A glutamate on one helix of the target sits beneath the nanobody's CDR2 loop, which meets it with a cluster of hydrogen bonds. The target is a putative class-II cAMP phosphodiesterase from Synechococcales, possibly a single domain of it. Every structure and outcome here is computed, and none was measured.

Target sequence: MLLVGCRSGRAGLLALPLLALLASPRPLQAAAATEADMLLYTRIAALNVCVALVAEVPFDKAVVIAGETIARVIRGEHDSAIEQLGGQPLSLDELRRGSINSAVLGAAEVCPDQLPESVRRDVEAAVQRVTGSEAIPPPPQPATLPPGDAAN

Starting nanobody (VHH): EVQLVESGGGVVQPGGSLRLSCAASGFSPSSATMYWYRQAAGIERELIASIRVMGTTIYVDSVKGRFTISRDNSENTMYLQMNSLRAEDTGLYYCASVTNPNWRSIDDFKRYWGQGTLVTVSS

Predicted complex (target, then binder):
């Protein structure tokens, strides 16, 4: 179980048994997922996909299962909220789509050789296209930077 | 709203070190690849390092072994540790992210840029 109080539970874990939690506002609502939470969930989803692919589960099923699992963890443990996205509750469909995206990108990083070749190429191409020659033009130089002779 | 803010630039002697920071907000790092770019005088902005969603790092040859990209999950901050700095490392350093915040397809990834921080290696 991922408790909101896990982060507050250092010395307090021993001093805050379940009874001590009754003396403070018990979170009836979970805290939004932190960046550390989301990274952990992405690692779990990616490994889940990789293990499923070794077990010969079709890729489409593997990512849906991993994505659904993580989406429901976020819904249950964090009241569907992700801190870096503003903390507003997301719909289950939004959580599914984001979790599948993370599972796909994570699996492509963790076990690229386990992915179907077409999927691996499509993920690599999309990442390369955005970061390569088709990149959105960079912003203008910030006004606070000194004008160097470098700009010509 | 996606926001990237660099800091840590400055003036340093050749052989010196700097640590750049990129504070990020408005997206989940678990669904984004993060990058450091640099732009020297008269040259197009170039990718120098990246860190993918699971922590895999990639460097261009000119910085490999001297620069280290890392990420602090608890502070939503990416770092570039730059060691053994050379005159050719002088330039504007930008962090960037590529993410699909609304997930629809892989082709919906977007790139976001910071404002840049200046690194000057005195020669």
């Amino acid at each position: 179980m991922l408790l909101v109080g896990c982060r507050s539970g250092r010395a307090g874990l021993l001093a805050l048994p379940l009874l001590a939690l009754l003396a403070s506002p018990r979170p009836l609502q979970a805290a939004a997922a932190t960046e550390a939470d989301m990274l952990l969930y992405t690692r779990i989803a990616a490994l889940n996909v990789c293990v499923a692919l070794v077990a010969e589960v079709p890729f489409d099923k593997a990512v849906v299962i991993a994505g659904e699992t993580i989406a429901r963890v976020i819904r249950g443990e964090h009241d569907s909220a992700i801190e870096q996205l503003g903390g507003q509750p997301l719909s289950l469909d939004e959580l599914r789509r984001g979790s599948i995206n993370s599972a796909v990108l994570g699996a492509a990083e963790v076990c690229p050789d386990q992915l179907p070749e077409s999927v691996r190429r499509d993920v690599e191409a999309a990442v390369q296209r955005v970061t390569g020659s088709e990149a959105i033009p960079p912003p203008p130089q910030p006004a606070t930077l000194p004008p160097g002779d470098a700009a010509n | 709203e996606v926001q990237l803010v660099e800091s840590g630039g400055g003036v340093v002697q050749p052989g010196g070190s700097l640590r750049l920071s990129c504070a990020a907000s408005g997206f989940s790092p678990s669904s984004a690849t993060m990058y450091w770019y640099r732009q020297a005088a008269g040259i197009e902005r170039e990718l120098i390092a990246s860190i993918r969603v699971m922590g895999t790092t990639i460097y261009v040859d000119s910085v490999k072994g001297r620069f280290t990209i890392s990420r602090d999950n608890s502070e939503n901050t990416m770092y570039l540790q730059m060691n053994s700095l050379r005159a050719e490392d002088t330039g504007l350093y930008y962090c960037a992210s590529v993410t699909n915040p609304n997930w629809r397809s892989i082709d919906d990834f977007k790139r976001y840029w910071g404002q840049g921080t200046l690194v000057t290696v005195s020669s």

Numbering is sequential along each chain and follows no antibody scheme. The glutamate is target E109, contacted by binder residues R52 through T56. In the binder's CDR3, W103 lies against target R97 and I100, D107 forms a salt bridge with target R129, F109 rests on target L105 and A126, and R111 meets target T131. This design starts as the current lead.

The first candidate, A32P+D107T, gives a predicted gain and becomes the current lead. In CDR3, T107 trades the salt bridge for a backbone hydrogen bond to target R129 and contact with A126, a small nonpolar residue suited to threonine's methyl group. In CDR1, P32 grazes target E109, where alanine had no steady contact. The pose shifts, and neither substitution can be credited alone.

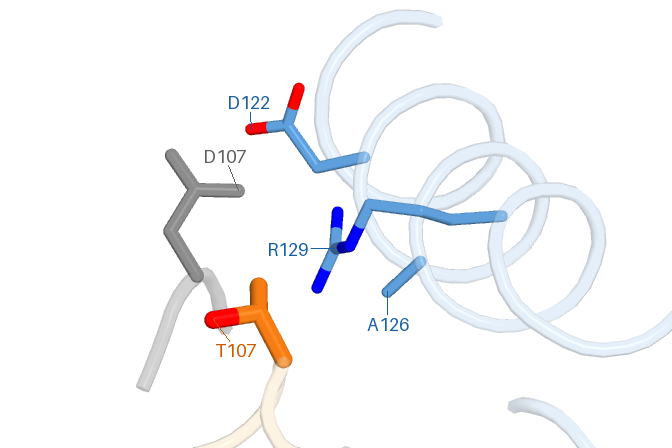
D107T beside target D122, A126 and R129, with the old side chain in gray, the new one in orange and target residues in blue. Each close-up shows one of several predicted models, with close polar atoms joined by dashes; only those that persist from model to model count as bonds in the text.

With I58Y+R111M, predicted binding is about the same, so the current lead stays. CDR2 position 58 loses its faint contact with target P137 and P138. Methionine at 111 still lies against target V130 and T131, but cannot reproduce arginine's salt bridge to E134 or hydrogen bond to the V130 backbone. Those polar contacts may be worth little, or the two substitutions may offset each other.

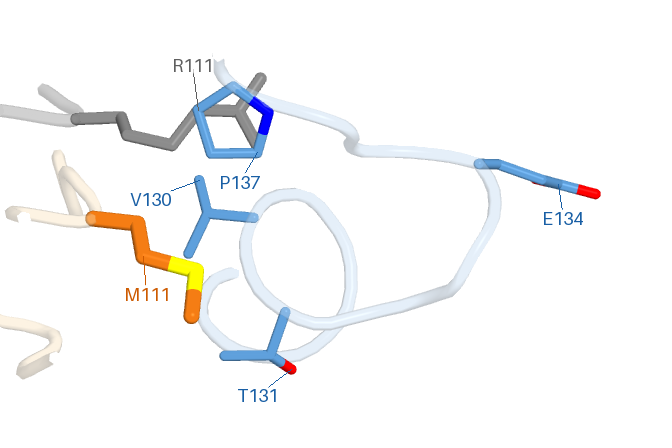
R111M with target V130, T131, E134 and P137.

S105D makes predicted binding stronger and is carried forward. This CDR3 serine brushed target N101 and L105, while aspartate brushes only N101, so local contacts do not explain the result. The benefit may be indirect: binder P29 settles against target M38 and Q84, and binder Y37 against target E134, although hydrogen bonds elsewhere are lost.

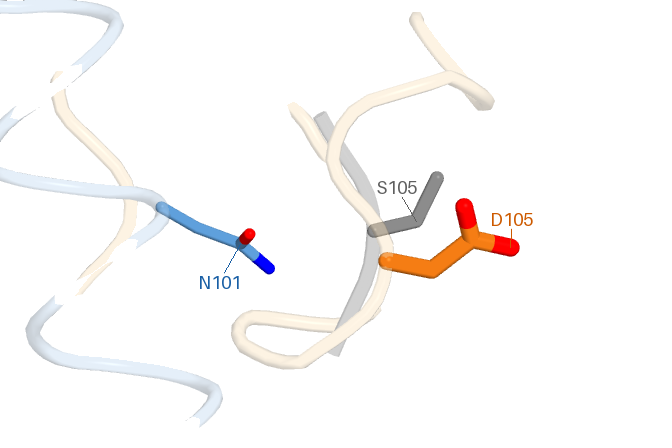
S105D next to target N101.

R52T brings a large predicted loss and is dropped. Threonine touches target E109 as arginine did, but nearby binder M54 loses its packing and backbone hydrogen bond with that glutamate. A single substitution allows a firmer inference: the long, positive arginine probably helps seat CDR2 over the acidic side chain.

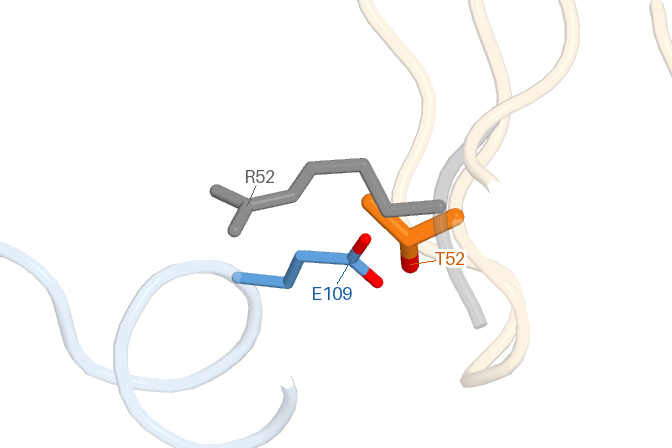
R52T at target E109, with the old binder laid onto the new pose.

For S30Q+R111M, predicted binding is weaker, and the current lead stands. Q30 in CDR1 reaches target L105, where serine had no steady partner. M111 again gives up arginine's polar bonds while touching target V130 and T131. The pose moves, and binder S28 and P29 lose contacts with the target loop at Q84 and L85, which may outweigh what glutamine adds.

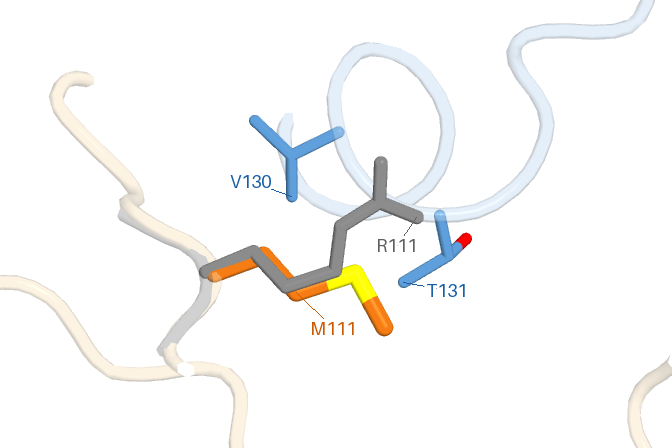
R111M near target V130 and T131, with the old binder superimposed on the new pose.

T57I+R111M yields a predicted gain, and both substitutions are kept. CDR2 position 57 has no steady target contact before or after, while M111 exchanges the salt bridge to target E134 for a place against V130 and T131. As the pose adjusts, binder M54 gains contact with target G106. R111M has now fared differently with each partner, which suggests that context matters; isoleucine may act by shaping CDR2.

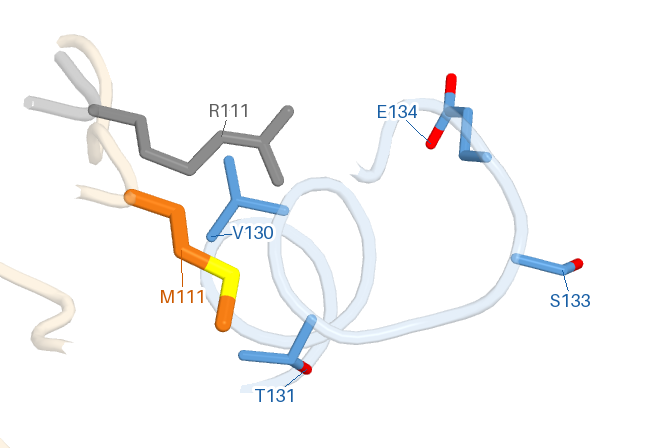
R111M among target V130, T131, S133 and E134.

P29Q+R104I leaves predicted binding much weaker and is set aside. Binder P29 nestled among target M38, I82, Q84 and L85, a largely nonpolar patch where the polar glutamine finds no lasting contact. In CDR3, I104 still touches target E94 and R97 and keeps the backbone hydrogen bond to N101, but has no charge to pair with E94. Either change could contribute, and the pose also shifts.

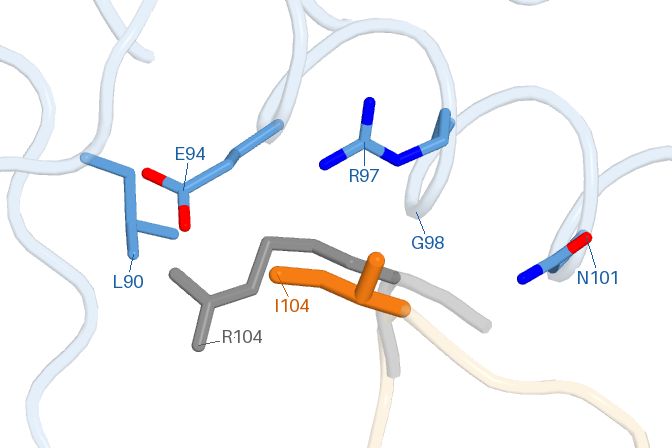
R104I with target L90, E94, R97, G98 and N101.

P29Q+F109W also produces a large predicted loss and is not kept. Q29 replaces proline's packing with a backbone hydrogen bond to target T42, and binder F27 and S28 lose their bonds to target Q84. The bulkier W109 retains target L105 and V127 but loses A126 and V130. Suspicion falls on Q29, shared with the previous candidate, though neither isolates it.

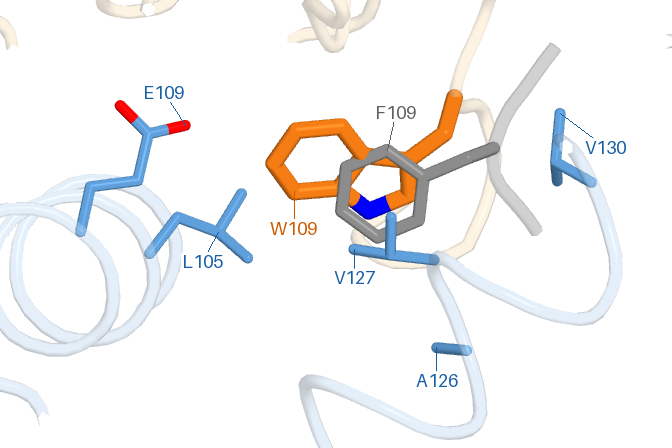
F109W facing target L105, E109, A126, V127 and V130.

With F27Y+R52N, predicted binding is far weaker, so the current lead remains. Binder F27 made a backbone hydrogen bond to target Q84, and R52 had a salt bridge to target E109. The candidate cannot be placed reliably on the target, so its contacts are unknown. A short, neutral asparagine cannot supply that salt bridge, and the result echoes R52T, but Y27 may share the blame.

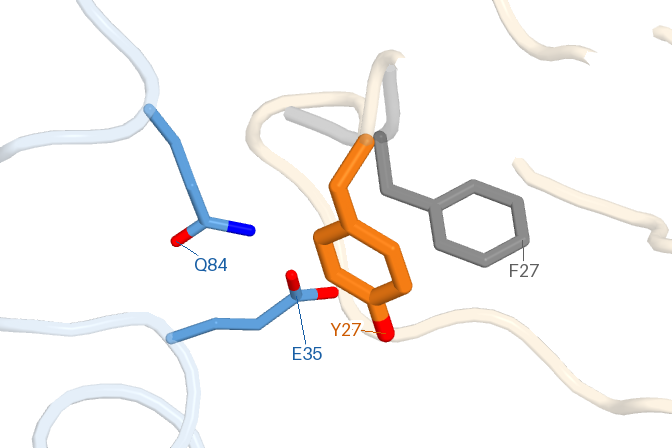
F27Y near target E35 and Q84, with the variant laid onto the earlier design's pose.

P29F+R104L gives a predicted loss and is discarded. F29 keeps most of proline's contacts, missing only target I82. L104 still touches target E94 but loses the salt bridge, the contact with R97 and the backbone hydrogen bond to N101. In the altered pose, binder R52 also leaves target E109. The setback is smaller than with either Q29 candidate, consistent with a nonpolar preference at 29.

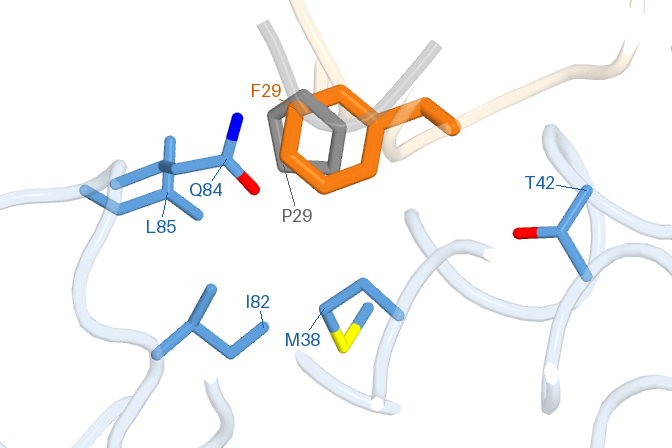
P29F against target M38, T42, I82, Q84 and L85.

T56D+R104N causes a large predicted loss and goes no further. Binder T56 held target E109 through both backbone and side-chain hydrogen bonds, whereas aspartate makes no steady contact, plausibly because the negative charges repel. Binder M54 loses contacts too. N104 bonds to the backbone of target G98 and keeps its link to N101, but no longer reaches E94 or R97, so both sites may contribute.

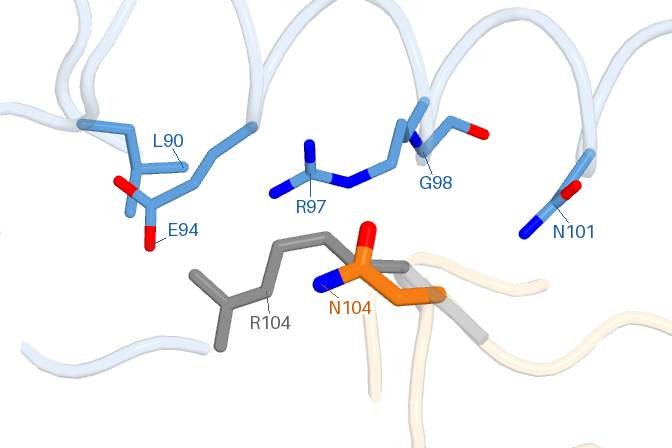
R104N beside target L90, E94, R97, G98 and N101.

With R104Y+F109Y, predicted binding is stronger, and this candidate becomes the current lead. Y104 spreads across target E94, R97 and G98 and preserves the backbone hydrogen bond to N101, so a broad ring may compensate for the missing salt bridge. Y109 keeps target A126, V127 and V130 while releasing L105. The contributions of the two tyrosines cannot be separated.

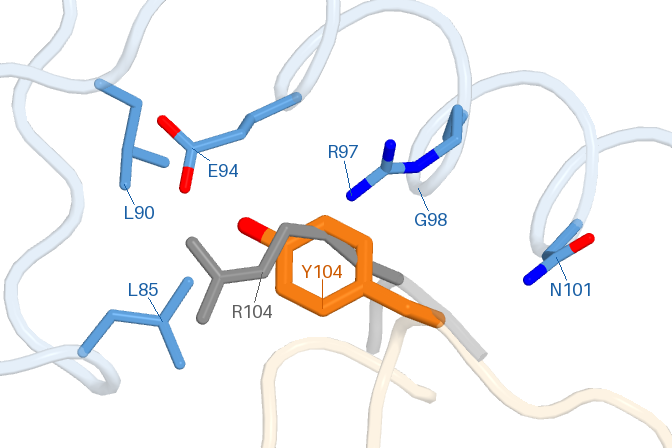
R104Y with target L85, L90, E94, R97, G98 and N101.

S31F+Y35F, both in CDR1, results in a predicted loss and is left behind. Serine only skimmed target L39 and T42, while F31 presses against target E35, M38 and L39. Binder F35 rests on target T131, which tyrosine touched lightly. Added contact need not help: the pose shifts and binder N76 loses its packing with target E35, perhaps because the new ring crowds that edge.

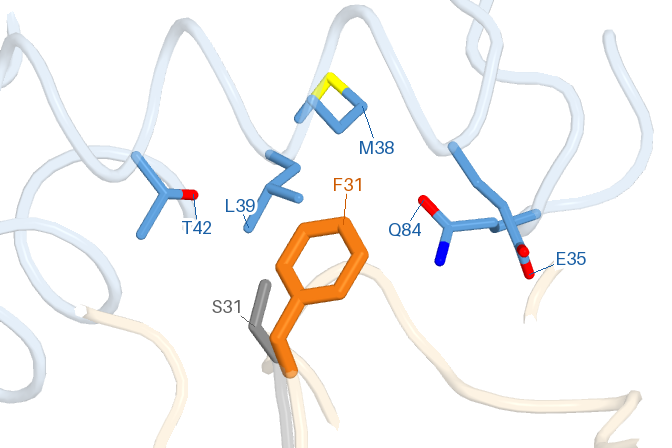
S31F near target E35, M38, L39, T42 and Q84.

S28D+Y109F makes predicted binding weaker, and the current lead holds. D28 keeps serine's backbone hydrogen bond to target Q84, and F109 regains target L105 without giving up tyrosine's contacts. The contacts do not explain the loss, which could stem from the new charge or the missing hydroxyl.

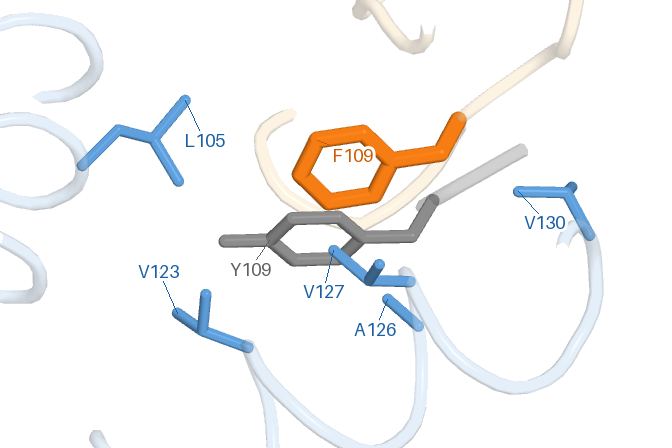
Y109F with target L105, V123, A126, V127 and V130.

Y35N+Y109R leaves predicted binding essentially unchanged and is not adopted. Binder N35 loses tyrosine's light touch on target V127 and T131. R109 loses target V130 but still lies along A126 and V127, presumably using its hydrocarbon stem. A ring may therefore not be essential at this position.

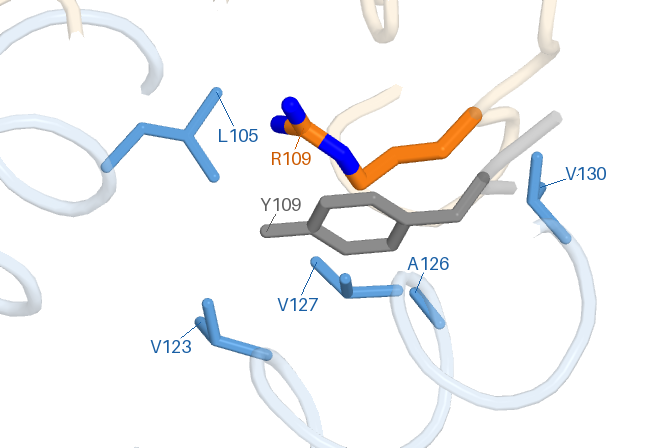
Y109R alongside target L105, V123, A126, V127 and V130.

The best design overall is A32P+T57I+R104Y+S105D+D107T+F109Y+R111M. Its predicted binding is much stronger than that of the starting nanobody, and its interface is modelled with confidence.

Final sequence: EVQLVESGGGVVQPGGSLRLSCAASGFSPSSPTMYWYRQAAGIERELIASIRVMGTIIYVDSVKGRFTISRDNSENTMYLQMNSLRAEDTGLYYCASVTNPNWYDITDYKMYWGQGTLVTVSS

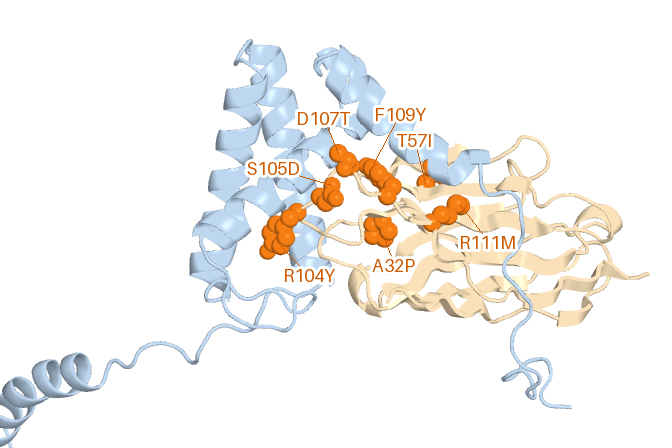
The whole final complex, with the target in pale blue, the binder in pale orange and side chains that differ from the start as orange spheres.

The predictions favor a binder whose CDR2 wraps around target E109. That means a long, positive arginine at 52, backbone hydrogen bonds from 53 through 56, and a neutral hydrogen-bonding threonine at 56. Within that loop, the flexible, nonpolar M54 fits among target R43, A46, L47, G106 and V110. In CDR1 they favor a compact proline at 29 against target Q84 and L85, with backbone hydrogen bonds joining binder 27 and 28 to Q84.

In CDR3 they favor broad packing, even at the cost of salt bridges. Binder W103 lies against target M38, I82, L85 and G98, Y104 covers target E94, R97 and G98, and I106 meets target N101, V104 and L105. Binder Y109 and M111 follow the target helix from A126 to T131, where nonpolar surface seems to matter more than a ring. Aspartate is preferred to serine at binder 105, despite little direct contact.

The clearest thing to avoid is replacing binder R52 with a short, neutral residue. Paired substitutions also argue, less firmly, against an acid at 56 or 28, glutamine at 29 and a bulky ring at 31.